# Substitutions in a minibinder against rice salt stress-induced protein

The target is salt stress-induced protein from Oryza sativa subsp. indica: TLVKIGLWGGNGGSAQDISVPPKKLLGVTIYSSDAIRSIAFNYIGVDGQEYAIGPWGGGEGTSTEIKLGSSEHIKEISGTHGPVYDLADIVTYLKIVTSANNTYEAGVPNGKEFSIPLQDSGHVVGFFGRSGTLIDAIGIYVHP

The starting binder has 63 residues: QFYPDFKPKNITIEVDDDVVEVTVKPEDNDGYYKIILTDKDGDIIVIIIEQKNGKIEVTPYKL

A model of the two together, with the target as the first chain:
């Protein structure tokens, strides 16, 4: 069963999503400053094909690259969203923890907190959200 | 199936066609919601949505 959960953030920017249901997440690349600026990811769809998505948002800033091992998955995503620069509600911070206990952080915590901790069998397999030159809002696809 | 009239803490939960039954237990004095899904194979998925100290936590899991 695939579950789609979101959004955290504001109503700015444009909607971003994927079309082929995700089965397995392969990697995530995030650019950030005092906010999350862009996200890109690649996944294997239910059709067995690889899809490279994004980047959504703008470029520049600090790069955070996550390459998941063949048995490694994301078991928790958390972060914050709120005002930054003259924008009312933007994703400001993301923290990603994998099943191998690798921890990745991007952005700067500021605003309202959220967390999606998964059980041992749960995987984050994809993303959706809203973006313009930054990431206005983020959501996730999960296989629980 | 979706449960669009129930968006706890402004979070939307969407599920694929494998889900055949949805039960929602709305927020009470504990400040949380529980969504119980049954899929076509009989597996039960629980999604807990709660707010503590201004933090929203969403915990999906399979029984």
């Amino acid at each position: 069963t695939l579950v789609k959960i979101g959004l955290w953030g504001g109503n700015g920017g444009s909607a971003q999503d994927i079309s082929v249901p995700p089965k397995k997440l392969l990697g995530v690349t995030i650019y950030s400053s005092d906010a999350i600026r862009s996200i890109a990811f690649n996944y294997i769809g239910v059709d067995g094909q690889e899809y490279a998505i994004g980047p959504w948002g703008g470029g520049e800033g600090t790069s955070t690259e996550i390459k998941l091992g063949s048995s490694e998955h994301i078991k928790e995503i958390s972060g914050t969203h709120g005002p930054v620069y003259d924008l009312a509600d933007i994703v400001t911070y993301l923290k990603i923890v994998t099943s191998a206990n690798n921890t990745y952080e991007a952005g700067v915590p500021n605003g309202k907190e959220f967390s999606i901790p998964l059980q041992d069998s749960g995987h984050v397999v994809g993303f959706f959200g809203r973006s313009g030159t930054l990431i206005d809002a983020i959501g996730i696809y999960v296989h629980p | 199936q979706f449960y669009p009239d129930f968006k706890p803490k402004n979070i939307t939960i969407e599920v694929d066609d494998d889900v055949v039954e949805v039960t929602v237990k709305p927020e009470d004095n504990d400040g949380y919601y529980k969504i119980i899904l049954t899929d076509k194979d009989g597996d039960i998925i629980v999604i807990i949505i709660e707010q503590k100290n201004g933090k929203i936590e969403v915990t999906p899991y399979k029984l």

The site offers two strand edges. Binder strand 1 pairs with the backbone of target K4 and G6, while binder strand 5 pairs with target E113 and S115. Target V3, I5, W8, I116 and L118 provide nonpolar surface for packing.

All structures here are computed, and every binding outcome is a prediction from a modelled interface rather than a measurement. Each variant is compared with its parent, the best design so far.

## G31A+K40D

Problem: If you try G31A+K40D in the binder, what binding prediction do you anticipate?

Solution: A large improvement, and this variant becomes the parent. Neither loop position has a steady target contact before or after. Elsewhere, binder Q51 and G54 gain hydrogen bonds to target K112, while binder D16 lets go of target T1 and L2. The effect is presumably indirect, and this comparison cannot separate the two substitutions.

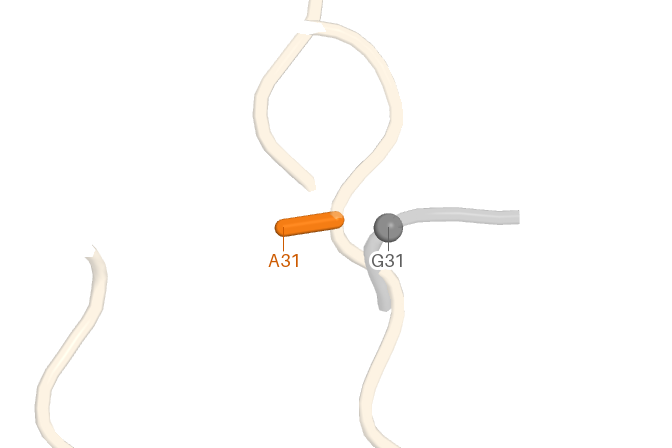
G31A is shown with no target residue nearby; close-ups use gray for old side chains, orange for new ones and blue for target residues. Dashes in these pictures mark polar contacts in a single prediction; some don't hold up in repeat predictions, and the text doesn't count them.

## E14F+E57T

Problem: Would E14F+E57T be a gain or a loss for predicted binding?

Solution: A loss, so the parent stays. In strand 1, binder E14 pairs with and rests against target K4, whereas F14 holds no lasting contact. In strand 5, T57 keeps target P117 and adds S115. The binder shifts, and its T12 loses the backbone bond to target G6, suggesting that disturbed strand pairing is the cost.

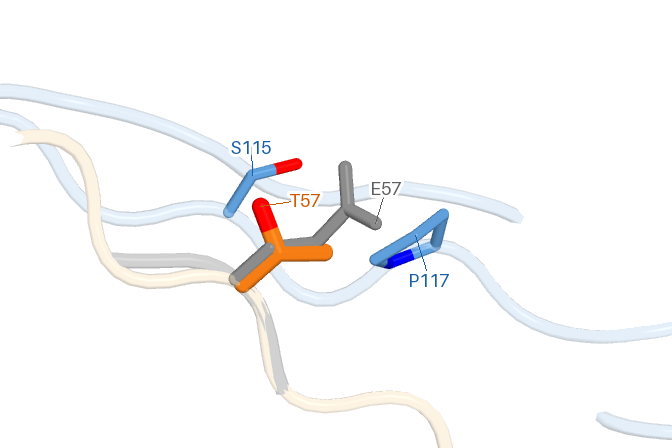
E57T is shown with target S115 and P117.

## E57L

Problem: Is it correct to say that E57L outperforms the parent in modelled binding?

Solution: No, performance is on par, and the parent is kept. Leucine touches target S115 as well as P117, and binder K55 gains a salt bridge to target E113. Glutamate appears dispensable here, but the extra contacts bring no clear benefit.

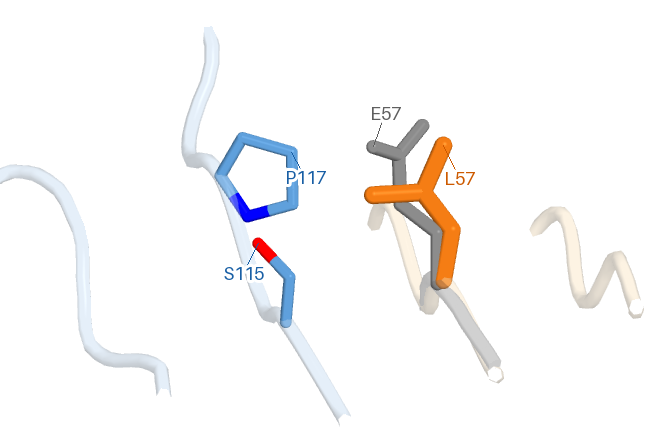
E57L is shown with target S115 and P117.

## A31G

Problem: Would A31G be expected to disrupt binding?

Solution: Yes, predicted binding weakens, so A31 stays. Neither residue steadily touches the target. Because this reversal leaves binder D40 in place, it shows that alanine itself contributes, perhaps by making the loop less flexible than glycine does.

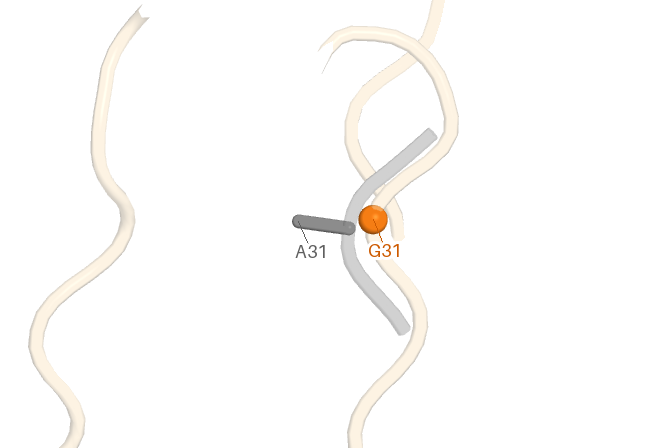
A31G is shown with no target residue nearby.

## E14D+I56Y

Problem: What binding prediction do you anticipate for E14D+I56Y?

Solution: A large decline, and both are dropped. The shorter D14 keeps its backbone bond to target K4 but loses the packing. In strand 5, Y56 retains the pairing and reaches target W8, while binder Q51 and G54 lose their bonds to target K112. Either the shortening or the added bulk could be responsible.

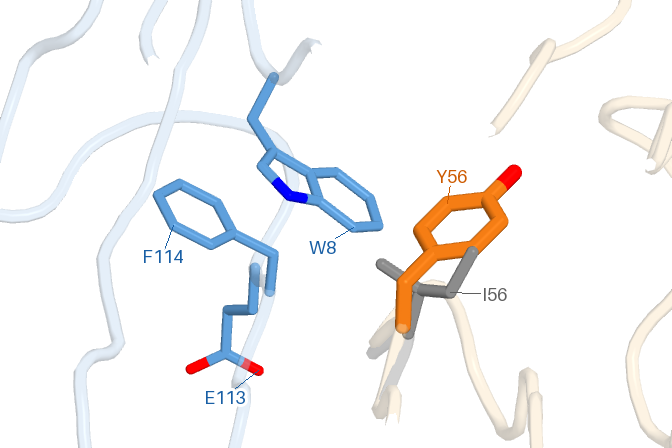
I56Y is shown with target W8, E113 and F114.

## I13S

Problem: Is I13S a gain or a loss for computed binding?

Solution: A large loss, so I13 stays. Isoleucine only grazes target V3, K4 and I5, yet with serine the binder shifts and its T12 and E14 lose their backbone pairing. A nonpolar, beta-branched side chain probably helps hold strand 1 in position.

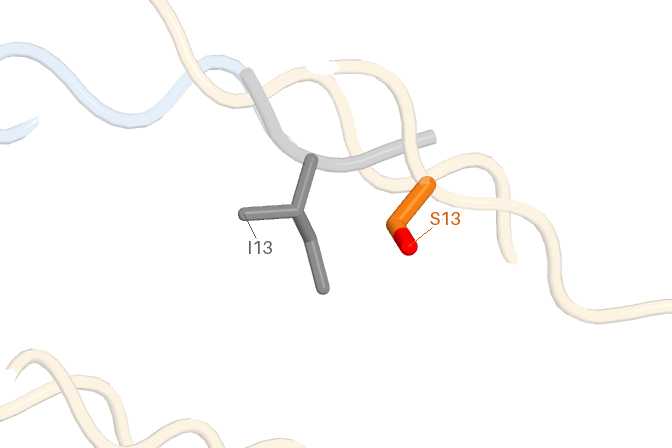
I13S is shown with the old binder laid onto the new pose.

## Y32V+Q51Y

Problem: Is Y32V+Q51Y predicted to outperform the parent?

Solution: No, it underperforms and is set aside. Position 32, in strand 3, makes no regular target contact with either residue. In strand 4, Y51 loses the hydrogen bond that glutamine makes to target K112, and the bond from binder G54 goes too. That is a plausible cause, although Y32V could also affect the fold.

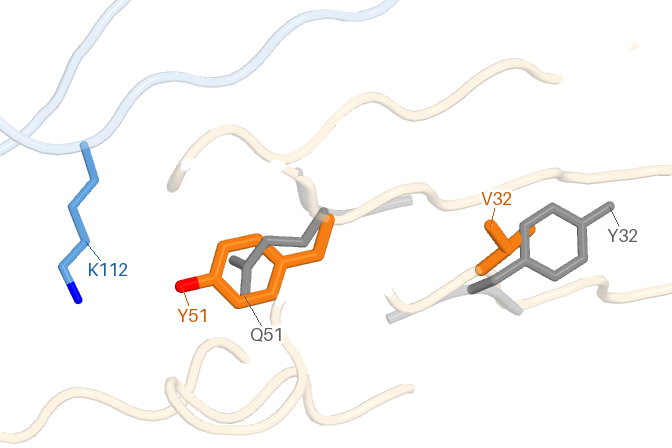
Y32V+Q51Y is shown with target K112.

## K62V

Problem: Would K62V disrupt modelled binding?

Solution: No, it slightly enhances predicted binding and is carried forward. Near the end of strand 5, lysine only brushes target T1 and P144, while valine settles against P144. A compact nonpolar group likely suits the proline ring. Binder I13 and T59 also gain packing on target I5 and Q119, respectively.

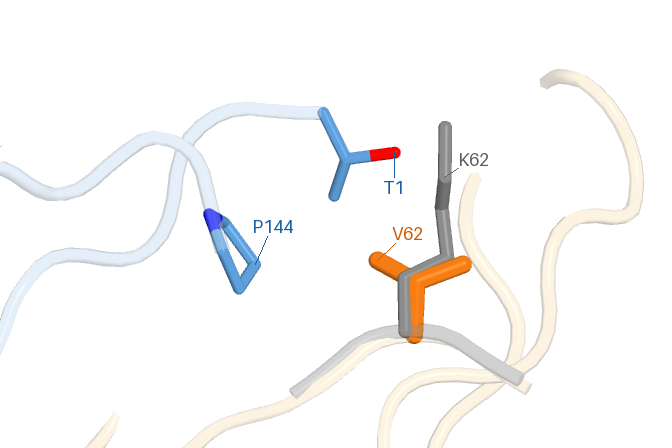
K62V is shown with target T1 and P144.

## K9Q+V58T

Problem: If you try K9Q+V58T, how do you expect computed binding to respond?

Solution: It improves, giving a new parent. In strand 1, Q9 keeps the contacts with target L7 and W8 and adds a hydrogen bond to target H81. In strand 5, T58 is close to valine in shape and keeps target I5 and S115, though it loses W8. The new bond may help, but neither substitution is tested alone.

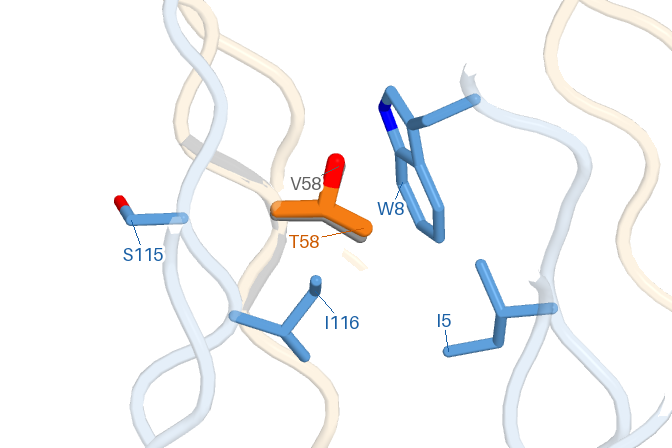
V58T is shown with target I5, W8, S115 and I116.

## I13D+E14V

Problem: Would I13D+E14V be a gain or a loss for predicted binding?

Solution: A large loss, and the parent stands. The binder can no longer be placed reliably, so there are no new contacts to interpret. In the parent, these residues lie along target V3, K4 and I5. As with I13S, losing the nonpolar side chain may unsettle strand 1, though E14V could contribute.

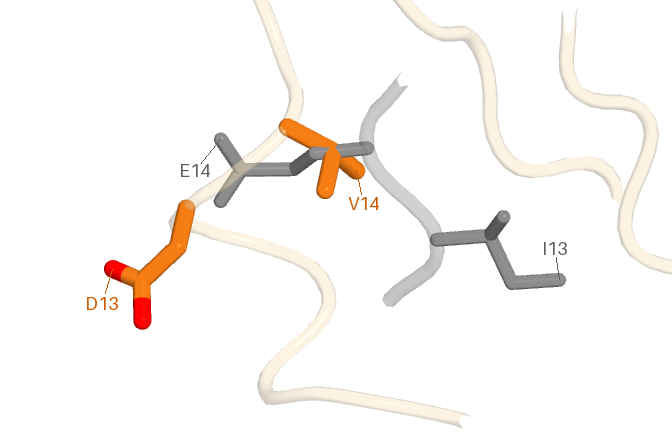
I13D+E14V is shown with the old binder laid onto the new pose.

## Q1H+K52R

Problem: Is it correct that Q1H+K52R outperforms the parent in modelled binding?

Solution: No, it slightly underperforms and is not kept. Neither the binder's first residue nor position 52 in strand 4 engages the target consistently, before or after. Binder E14 loses packing on target K4, and binder D43 loses a hydrogen bond to target T1. The contacts do not explain how the substitutions cause this.

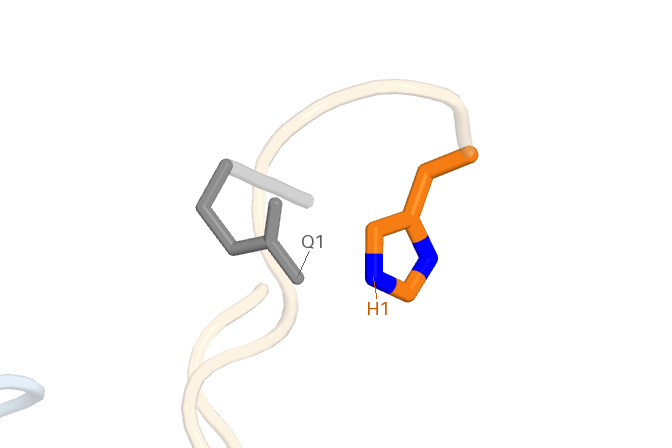
Q1H is shown with the old binder laid onto the new pose.

## Y33W+P60I

Problem: Would Y33W+P60I be expected to disrupt binding?

Solution: Yes, severely, so the parent stays. Binder P60, in strand 5, lies against target I5, I116 and L118. Isoleucine keeps only L118 of these and adds target V142. Proline's compact ring may fit this patch better, but the bulkier W33 could also disturb strand 3, although neither residue at 33 steadily meets the target.

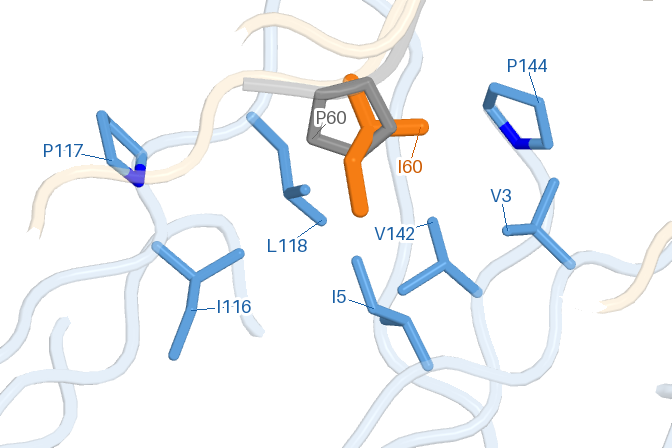
P60I is shown with target residues including I5, I116, L118 and V142.

## Q1H+E57K

Problem: What binding prediction do you anticipate for Q1H+E57K?

Solution: A decline, and neither is retained. Binder H1 just grazes target D86, and K57 packs against target P117 as glutamate does. Binder Q9 loses target W8, and both hydrogen bonds to target K112 disappear. Positive charge at 57 may be unfavorable, but its own contacts offer no explanation.

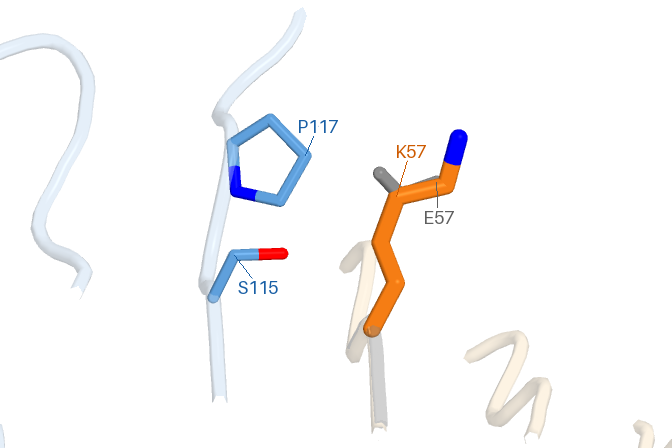
E57K is shown with target S115 and P117.

## Q51E

Problem: Is Q51E a gain or a loss for computed binding?

Solution: A loss, so Q51 stays. Glutamate might seem a natural partner for target K112, yet it forms no lasting contact, and binder G54 also loses its bond to that lysine. Together with Y32V+Q51Y, this suggests that the neutral amide supports a local geometry that neither replacement preserves.

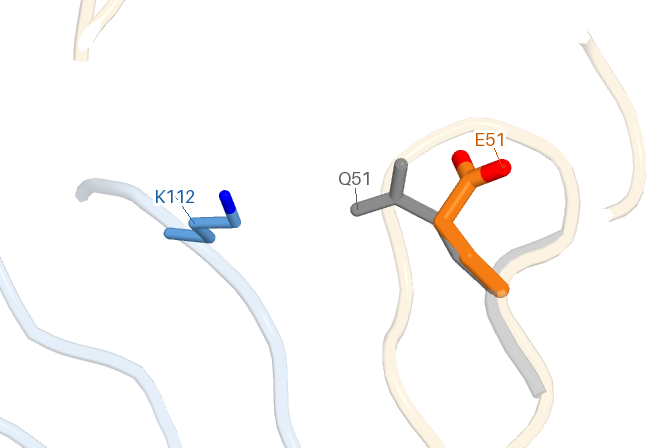
Q51E is shown with target K112.

## N10L+T59F

Problem: Is N10L+T59F predicted to outperform the parent?

Solution: No, it falls far short and is dropped. In the parent, N10 in strand 1 lightly touches target G6 and L7, and T59 in strand 5 skims target P117 and Q119. With nonpolar replacements at both, no trustworthy arrangement of the complex emerges, so the cause remains unresolved.

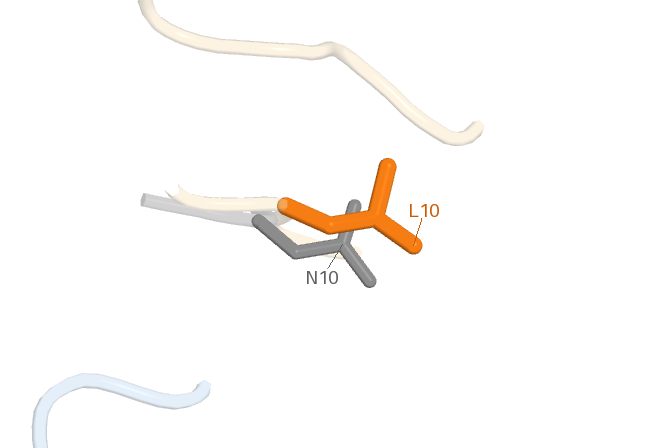
N10L is shown with no target residue nearby.

## T58Y

Problem: Would T58Y disrupt modelled binding?

Solution: Yes, greatly, so T58 stays. Tyrosine keeps target I5 and S115 and adds packing and a hydrogen bond with target W8. However, the binder loses its packing from E14 on target K4 and both bonds to target K112. Since valine and threonine are both accommodated, the ring is probably too bulky to leave the wider interface intact.

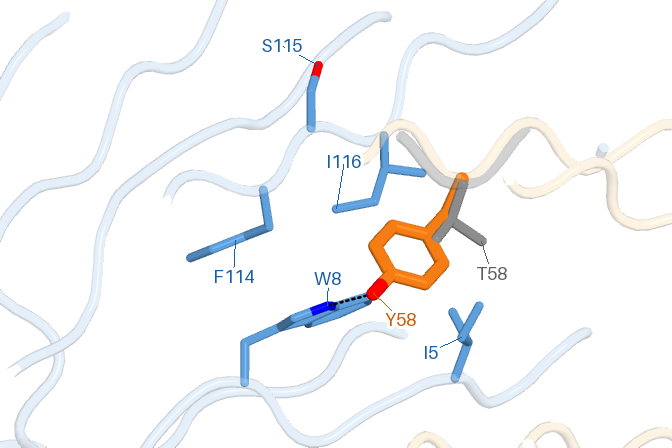
T58Y is shown with target I5, W8, F114, S115 and I116.

## E57K+V62K

Problem: If you try E57K+V62K, what binding prediction do you anticipate?

Solution: A decline, leaving the parent in place. The two lysines still meet target P117 and P144, but binder Q9, D43 and Q51 lose contacts with target W8, T1 and K112, respectively. This fits both the small benefit of K62V and the decline with Q1H+E57K, although E57K is never tested alone.

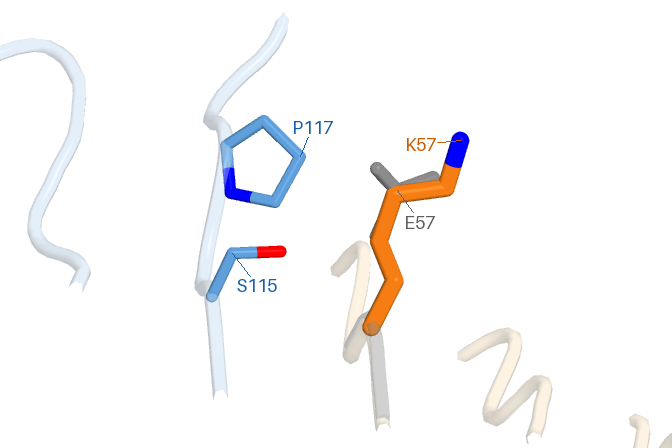
E57K is shown with target S115 and P117.

## The best design and what the target wants

The best design carries K9Q+G31A+K40D+V58T+K62V and is predicted to bind far better than the start, with a confidently modelled interface: QFYPDFKPQNITIEVDDDVVEVTVKPEDNDAYYKIILTDDDGDIIVIIIEQKNGKIETTPYVL

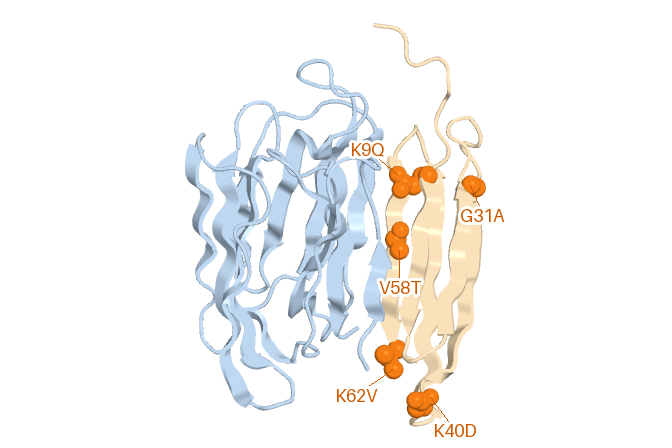
The final complex has the target in pale blue, the binder in pale orange and side chains that differ from the start as orange spheres.

The predictions favor a binder that pairs with both strand edges: binder T12 and E14 with target G6 and K4, and binder I56 and T58 with target E113 and S115. Around this pairing they favor compact side chains, with threonine or valine at 58 against target I5, proline at 60 against target I5, I116 and L118, and valine at 62 against target P144.

Among polar contacts, they favor glutamine at 51, which joins the backbone of binder G54 in holding target K112. The best design also keeps binder E14 against target K4, places binder Q9 at target H81, and bonds binder D39 and D43 to target T1. Binder I13 and A31 matter despite little or no direct contact, probably by supporting the binder's shape.

The predictions disfavor a small polar residue at 13, glycine at 31, glutamate at 51 and tyrosine at 58. Paired substitutions give less certain warnings against replacing E14 or P60, tyrosine at 56, lysine at 57, and nonpolar residues at both 10 and 59. Preserving the strand pairing and the bonds to target K112 appears more valuable than adding contacts with a larger side chain.